# Reviewing a nanobody against a DUF1971 domain-containing protein

An aspartate stands out on one strand of the target, a DUF1971 domain-containing protein from Sphingomonadaceae, where it meets a tyrosine, a serine and an arginine of the starting nanobody. All structures and outcomes here are computed predictions, not laboratory measurements.

Target sequence: MTVPIAERGPPLPSGARAYRRIGPFGADAIPAGLLRRHDLKEGAWGLLSVLAGSIRFHWDDETGGARLLKTGDTMLIPPCVPHHLERQGSVTIEIAFCAP

Starting nanobody: QVQLVESGGGLVQAGGSLRLSCAASGSTSGINVRGWYRQAPGKQRELVAAIFTLDVTHYADSVKGRFTISRGNAKNTVYLQMNSLSVEDTAVYYCAAQPLSGYYGSVREESFNYWGQGTQVTVSS

Here is the predicted structure of the unmutated complex.
């Protein structure tokens, strides 16, 4: 059971475009920095996509919250909000980074 | 408040191609995910393909490499290009949309709030 997760930060601005895509990553190939508390720089958004399996997403700000993401789920990550991923077993993910 | 209209269905020979279109009208600025589902007689409706913001796509295994979902340029239209069709692709194809409600998106059927009426695709052997 996952505690409901509230959205953070502003929505993706109109006209935003992906400038970098990373992945796909299997569970053992996920960059270690994504599994530790980190944030995106000001002006940058991330779109996490789960292609197979599952992974738990955590907000690490004062409000917190977590969500289990499964195959076919996405999470939009705004700038400057601390977060991390937690492995739950097998998973394949991709991340697109975008800016206005 | 969003209406979805499919077009492009019909009868096609095995090995052939069809292109489905889904036009959205109404309050479309908040649409997060657009998708195609299909239902063959006697079967449950199943995901075919979905396109998310930033043109991230997801495909059912049974259609990977044969089908391509895409978004029209500045239009509220999504396309499904279906190549190398076989009789197993015969179904009613539905366009679906998920409004932006939070920044979480999903291909799960219950996450879609808007559905088209469906368009029949029949593949003859």
């Amino acid at each position: 059971m996952t505690v409901p997760i509230a959205e953070r930060g502003p929505p993706l601005p109109s006209g935003a475009r992906a400038y970098r895509r990373i992945g796909p990553f299997g569970a053992d190939a996920i960059p270690a920095g994504l599994l530790r508390r980190h944030d995106l720089k000001e002006g940058a958004w991330g779109l996490l996509s789960v292609l197979a399996g599952s992974i738990r997403f955590h907000w690490d700000d004062e409000t917190g919250g977590a969500r289990l993401l499964k195959t076919g789920d996405t999470m939009l990550i705004p700038p400057c909000v601390p977060h991390h991923l937690e492995r739950q077993g097998s998973v394949t993910i991709e991340i697109a980074f975008c800016a206005p | 408040q969003v209406q979805l209209v499919e077009s492009g269905g019909g009868l096609v020979q095995a090995g052939g191609s069809l292109r489905l279109s889904c036009a959205a009208s109404g309050s479309t600025s908040g649409i997060n995910v657009r998708g195609w589902y299909r239902q063959a007689p006697g079967k449950q409706r199943e995901l075919v393909a979905a396109i998310f913001t930033l043109d991230v796509t997801h495909y059912a295994d049974s259609v990977k490499g044969r089908f391509t979902i895409s978004r029209g340029n500045a239009k509220n239209t999504v396309y499904l290009q279906m190549n190398s069709l076989s009789v197993e692709d015969t179904a009613v194809y539905y366009c679906a949309a998920q409004p932006l409600s939070g920044y979480y998106g999903s291909v799960r059927e219950e996450s879609f709030n808007y559905w088209g009426q469906g368009t029949q695709v029949t593949v003859s052997s």

Numbering runs sequentially along each chain, not by an antibody scheme, and every swap is in the binder. Its CDR3 loop pairs backbone to backbone with target Gly72, Thr74 and Leu76, while Tyr104, Ser106 and Arg108 surround that aspartate, target Asp73. CDR2 rests against target Leu47, Thr74 and Cys98.

## Round 1

With threonine 53 to isoleucine, histidine 58 to asparagine and glycine 105 to valine, predicted affinity is lower than for the starting design. Beforehand, Thr53 lies against target Leu47, His58 grazes target Thr71 and Gly72, and the Gly105 backbone hydrogen-bonds to target Thr74. The variant cannot be placed reliably, and no single swap can be blamed.

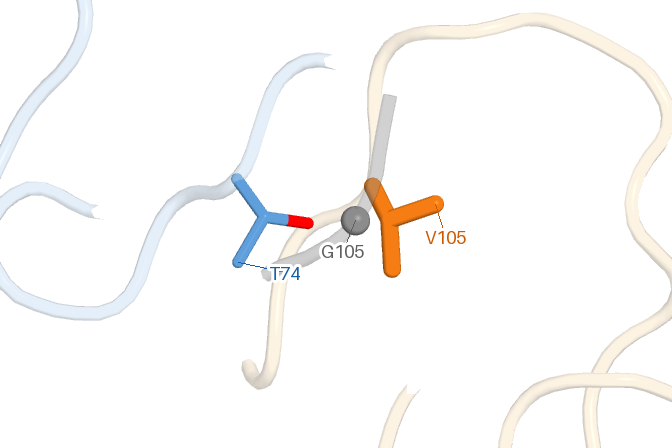
Glycine 105 to valine beside target Thr74, with the old residue gray, the new one orange and the target blue. These views use one predicted model apiece and draw its polar contacts as dashes; only those that persist from model to model count as bonds in the text.

## Round 2

Swapping phenylalanine 52 to asparagine and tyrosine 104 to leucine yields a far looser predicted binder. Phe52 covers target Thr74, while Tyr104 nestles against target Arg67, Leu69 and Met75 and hydrogen-bonds to Asp73. Losing both rings and a hydroxyl plausibly explains why no dependable binding arrangement emerges.

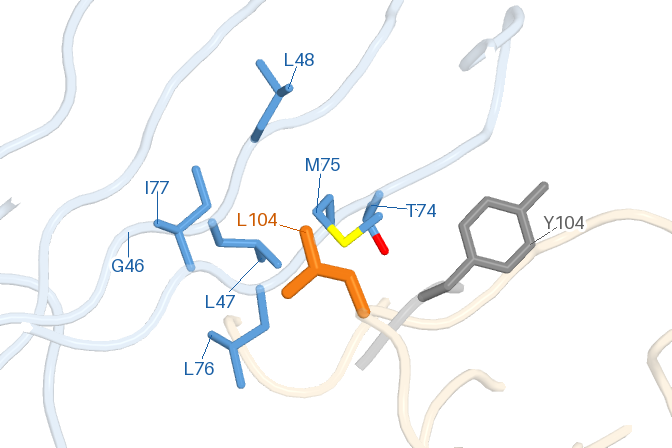
Tyrosine 104 to leucine, overlaid on the earlier pose, with target Leu47, Met75 and Leu76.

## Round 3

Predicted affinity after serine 106 to phenylalanine stands far below that of the running best. The serine hydrogen-bonds to target Asp73. A phenyl ring cannot replace that bond and may crowd the site, though the variant's placement is uncertain.

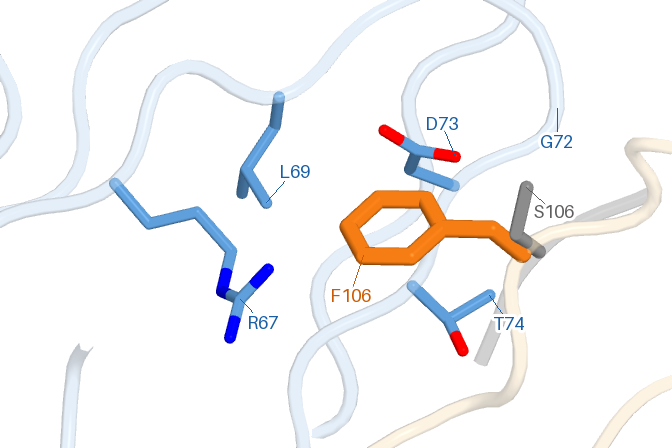
Serine 106 to phenylalanine, overlaid on the earlier pose, near target Arg67, Leu69 and Asp73.

## Round 4

Put simply, phenylalanine 52 to asparagine with leucine 54 to phenylalanine is predicted to make the nanobody stick far less tightly. Leu54 fits against target Leu47 and Cys98, its backbone bonded to target Arg21. The new contacts are unresolved. Asn52 also features in round 2, which makes it suspect, but it is never tested alone.

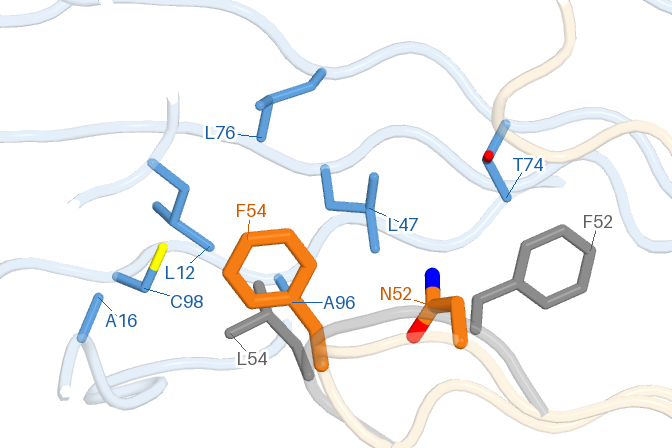
Leucine 54 to phenylalanine and phenylalanine 52 to asparagine, overlaid on the earlier pose, with target Leu47, Thr74 and Cys98.

## Round 5

Against the running best, the variant with phenylalanine 52 to tyrosine, tyrosine 103 to aspartate and serine 106 to histidine ranks far lower for predicted binding. Tyr103 lies against target Glu7, Pro10, Pro11 and Leu76. An aspartate there might repel Glu7, although losing Ser106 could be enough. There is no trustworthy model of the complex to decide between them.

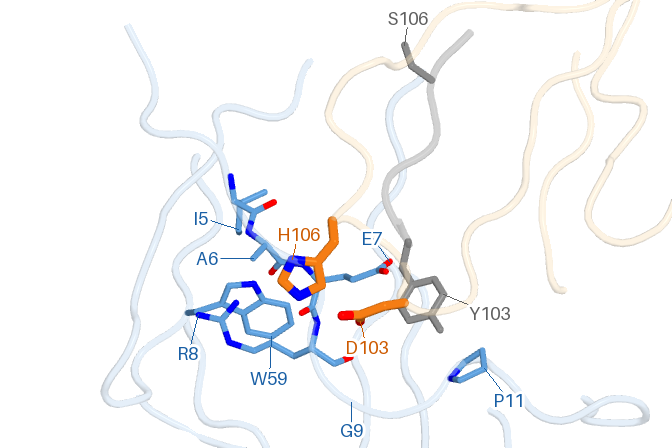
Tyrosine 103 to aspartate and serine 106 to histidine, overlaid on the earlier pose, with target Glu7, Arg8 and Trp59.

## Round 6

For tyrosine 103 to serine, glycine 105 to glutamine and valine 107 to threonine, predicted affinity is similar to that of the running best. All three positions keep their backbone bonds to target Leu76, Thr74 and Gly72. Ser103 gives up contact with target Glu7 and the prolines but adds a hydrogen bond to the Leu76 backbone, and binder Thr53 loses its packing against target Leu47. The preserved backbone pairing may be why these side chains are tolerated. The swaps are not kept.

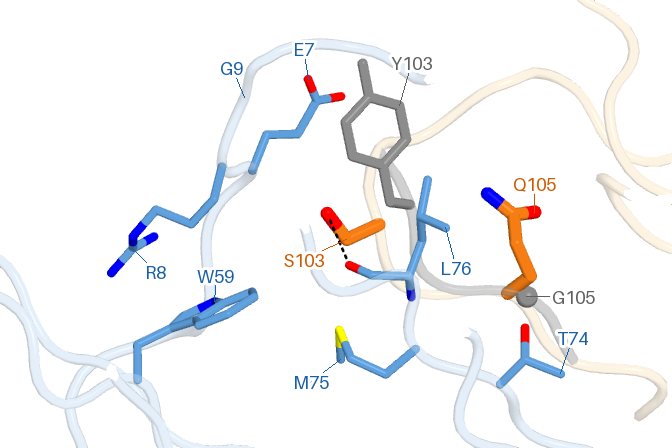
Tyrosine 103 to serine and glycine 105 to glutamine, with target Glu7, Thr74 and Leu76.

## Round 7

Serine 106 to asparagine yields a looser predicted binder, with no clear placement on the target. Asparagine can donate hydrogen bonds too, so polarity alone seems insufficient. The bond to target Asp73 probably suits the short reach of serine.

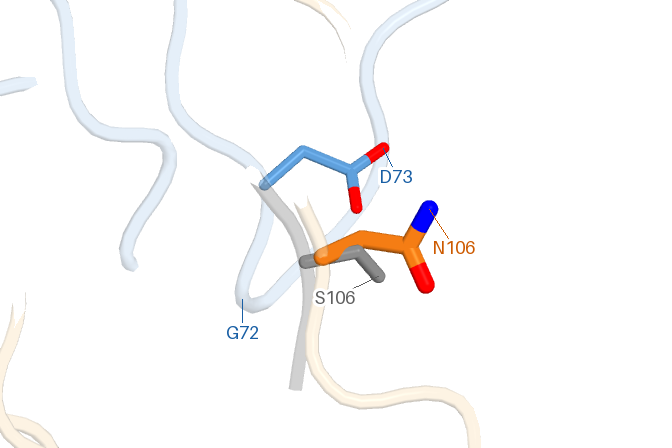
Serine 106 to asparagine, overlaid on the earlier pose, beside target Gly72 and Asp73.

## Round 8

After tyrosine 103 to lysine, computed affinity stands below that of the running best. Lysine might seem a partner for target Glu7, but target Arg8 is also close, and the ring that lay against the prolines is gone. Either could matter, and the new contacts remain uncertain.

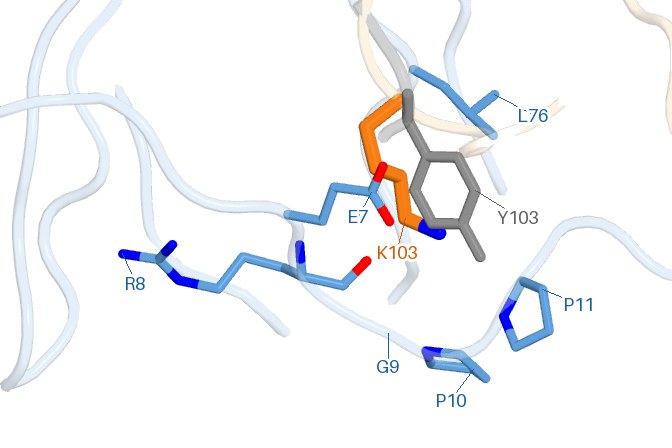
Tyrosine 103 to lysine among target Glu7, Arg8, Pro10, Pro11 and Leu76.

## Round 9

Together, tyrosine 103 to histidine, glycine 105 to histidine and arginine 108 to tyrosine are expected to make the nanobody stick far less tightly. Arg108 forms a salt bridge with target Asp73 that neutral tyrosine cannot supply. That is one possible cause, but the variant has no settled pose and either histidine may contribute.

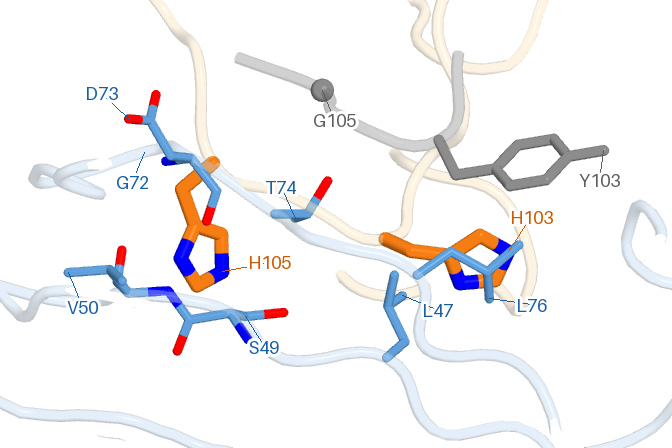
Tyrosine 103 to histidine and glycine 105 to histidine, overlaid on the earlier pose, with target Asp73, Thr74 and Leu76.

## Round 10

Compared with the running best, the variant with tyrosine 104 to asparagine and valine 107 to lysine ranks far lower for predicted binding. Asparagine is probably too short to span target Arg67, Leu69 and Met75 as Tyr104 does, while lysine puts a long, charged chain where Val107 meets target Gly72. Neither effect is isolated, and the variant's position is doubtful.

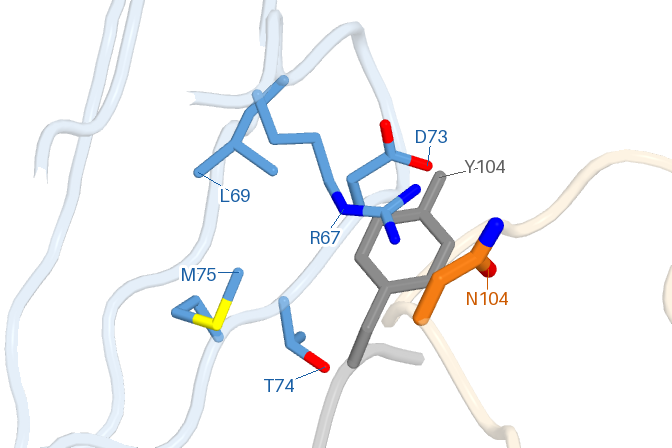
Tyrosine 104 to asparagine, overlaid on the earlier pose, with target Arg67, Leu69, Asp73 and Met75.

## Round 11

With histidine 58 to phenylalanine, predicted affinity is higher than for the running best. Where the histidine only brushes target Thr71 and Gly72, Phe58 settles against target Val50, Leu51, Gly72 and Thr74. A nonpolar ring likely suits this partly hydrophobic strand surface better. Elsewhere, binder Tyr103 gains a hydrogen bond to the target Arg8 backbone and loses its packing against Pro10. This variant becomes the running best.

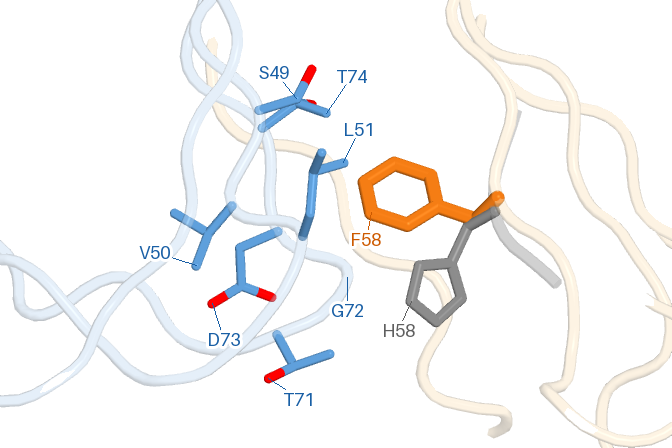
Histidine 58 to phenylalanine, with target Val50, Leu51, Gly72 and Thr74.

## Round 12

Applying threonine 53 to isoleucine, glycine 102 to tyrosine and tyrosine 103 to asparagine yields a far tighter predicted binder. In the running best, Thr53 hardly reaches target Leu12 and Leu47, whereas Ile53 presses against both and Leu76, a hydrophobic match. Tyr102 leans on target Glu7 in place of glycine's backbone bond.

Asn103 keeps the backbone pairing with target Leu76, hydrogen-bonds through its side chain to the backbones of target Arg8 and Leu76, and touches Trp59. Its own backbone bonds to target Glu7, while binder Gly105 loses a bond to target Thr74 but stays paired with it. The credit cannot be divided, and all three swaps carry forward.

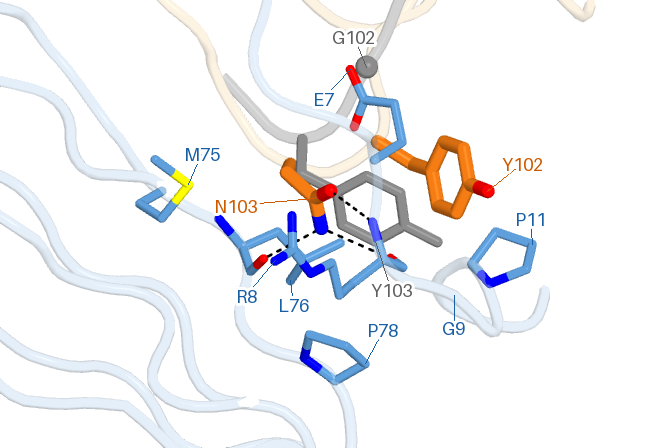
Tyrosine 103 to asparagine and glycine 102 to tyrosine, with target Glu7, Arg8 and Leu76.

## Round 13

Modelled affinity after leucine 54 to tyrosine, phenylalanine 58 to valine and tyrosine 102 to leucine stands far below that of the running best. Tyrosine may be too bulky beside target Leu47 and Cys98, valine may fall short of target Leu51, and the ring against target Glu7 is removed. Without a credible pose, these explanations stay tentative.

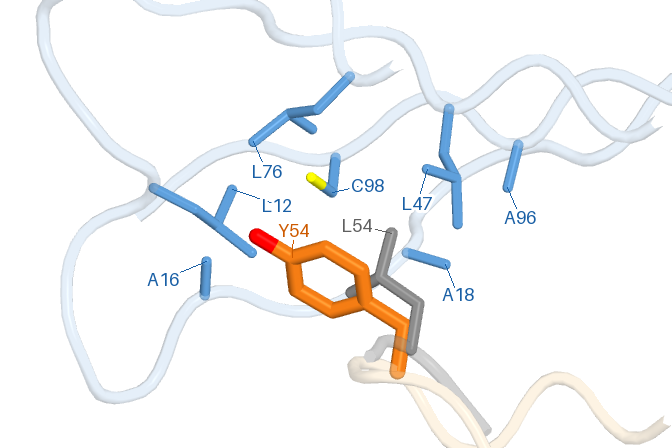
Leucine 54 to tyrosine, overlaid on the earlier pose, near target Leu12, Leu47 and Cys98.

## Round 14

Phenylalanine 58 to asparagine is predicted to make the nanobody stick far less tightly. The variant cannot be positioned with confidence, but a small polar amide presumably fails to cover target Leu51, Gly72 and Thr74 as the ring does, in agreement with round 11.

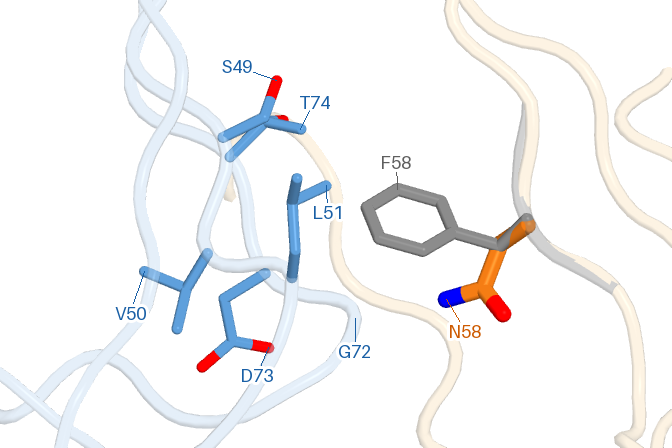
Phenylalanine 58 to asparagine, overlaid on the earlier pose, with target Leu51, Gly72 and Thr74.

## Round 15

Set against the running best, valine 107 to methionine ranks lower for predicted binding. Met107 keeps the backbone bond to target Gly72 and also reaches Thr71. Binder Tyr102 gains a backbone bond to target Glu7, but Phe58 loses contact with target Thr74. That loss may matter, though the contacts do not clearly explain the result.

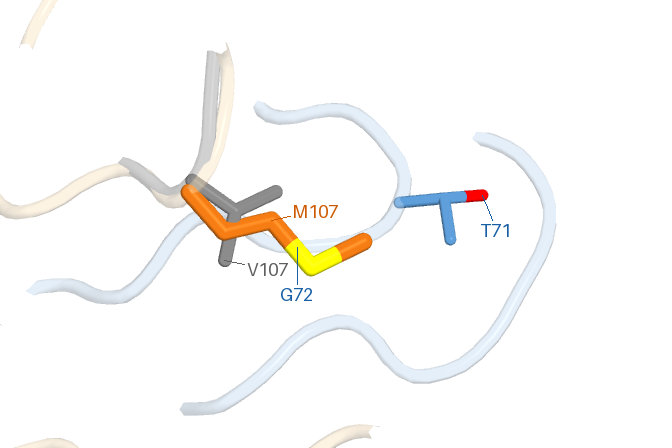
Valine 107 to methionine beside target Thr71 and Gly72.

## Round 16

With tyrosine 102 to glycine and glycine 105 to alanine, predicted affinity is higher than for the running best. Gly102 recovers its backbone bond to target Glu7, Ala105 keeps the pairing with target Thr74, and Asn103 now nestles against target Leu76. Alanine may steady the paired strand, being less flexible than glycine, but neither swap is tested alone. Both are kept.

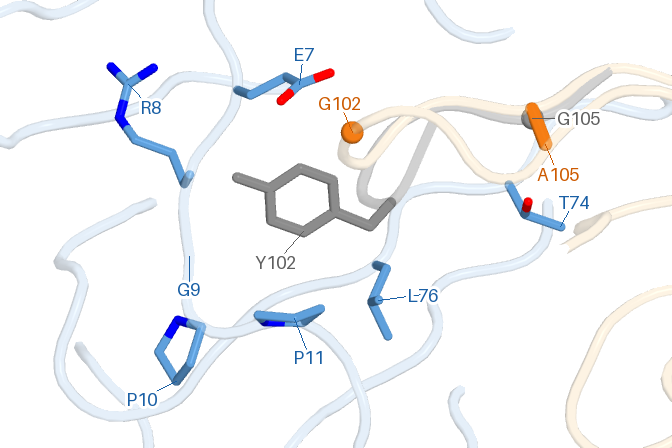
Glycine 105 to alanine and tyrosine 102 to glycine, with target Glu7, Thr74 and Leu76.

## What this target wants

The round 16 design is the best overall, far above the start in predicted binding and with a confidently modelled interface. It differs from the start by Ile53, Phe58, Asn103 and Ala105.

Final nanobody: QVQLVESGGGLVQAGGSLRLSCAASGSTSGINVRGWYRQAPGKQRELVAAIFILDVTFYADSVKGRFTISRGNAKNTVYLQMNSLSVEDTAVYYCAAQPLSGNYASVREESFNYWGQGTQVTVSS

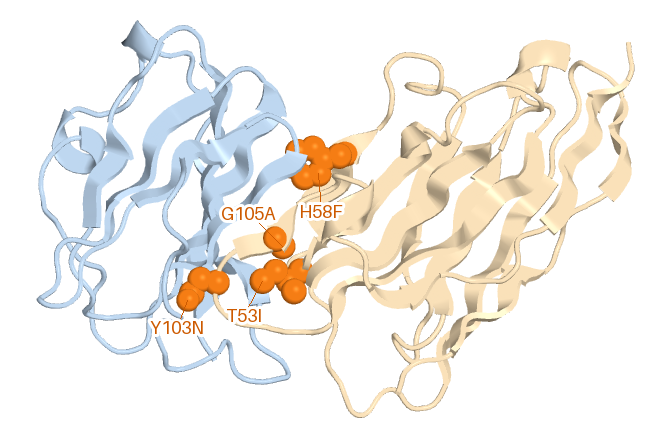
The final complex, with the target pale blue, the binder pale orange and side chains that differ from the start as orange spheres.

The predictions favor a CDR3 whose positions 103, 105 and 107 pair with the backbone of target Leu76, Thr74 and Gly72. The best combination puts asparagine, alanine and valine there, with glycine at 102. Around target Asp73 they favor keeping binder Tyr104, Ser106 and Arg108, though only the serine is tested by itself. In CDR2 they favor hydrophobic cover: most clearly Phe58 over target Gly72 and Thr74, and, on evidence from combined swaps, Phe52 on Thr74 with Ile53 and Leu54 on Leu47.

The predictions disfavor a larger side chain at binder position 106, asparagine at 58, lysine at 103 and methionine at 107. Every variant that replaces Phe52, Leu54, Tyr104 or Arg108 also fares far worse, although always alongside other swaps.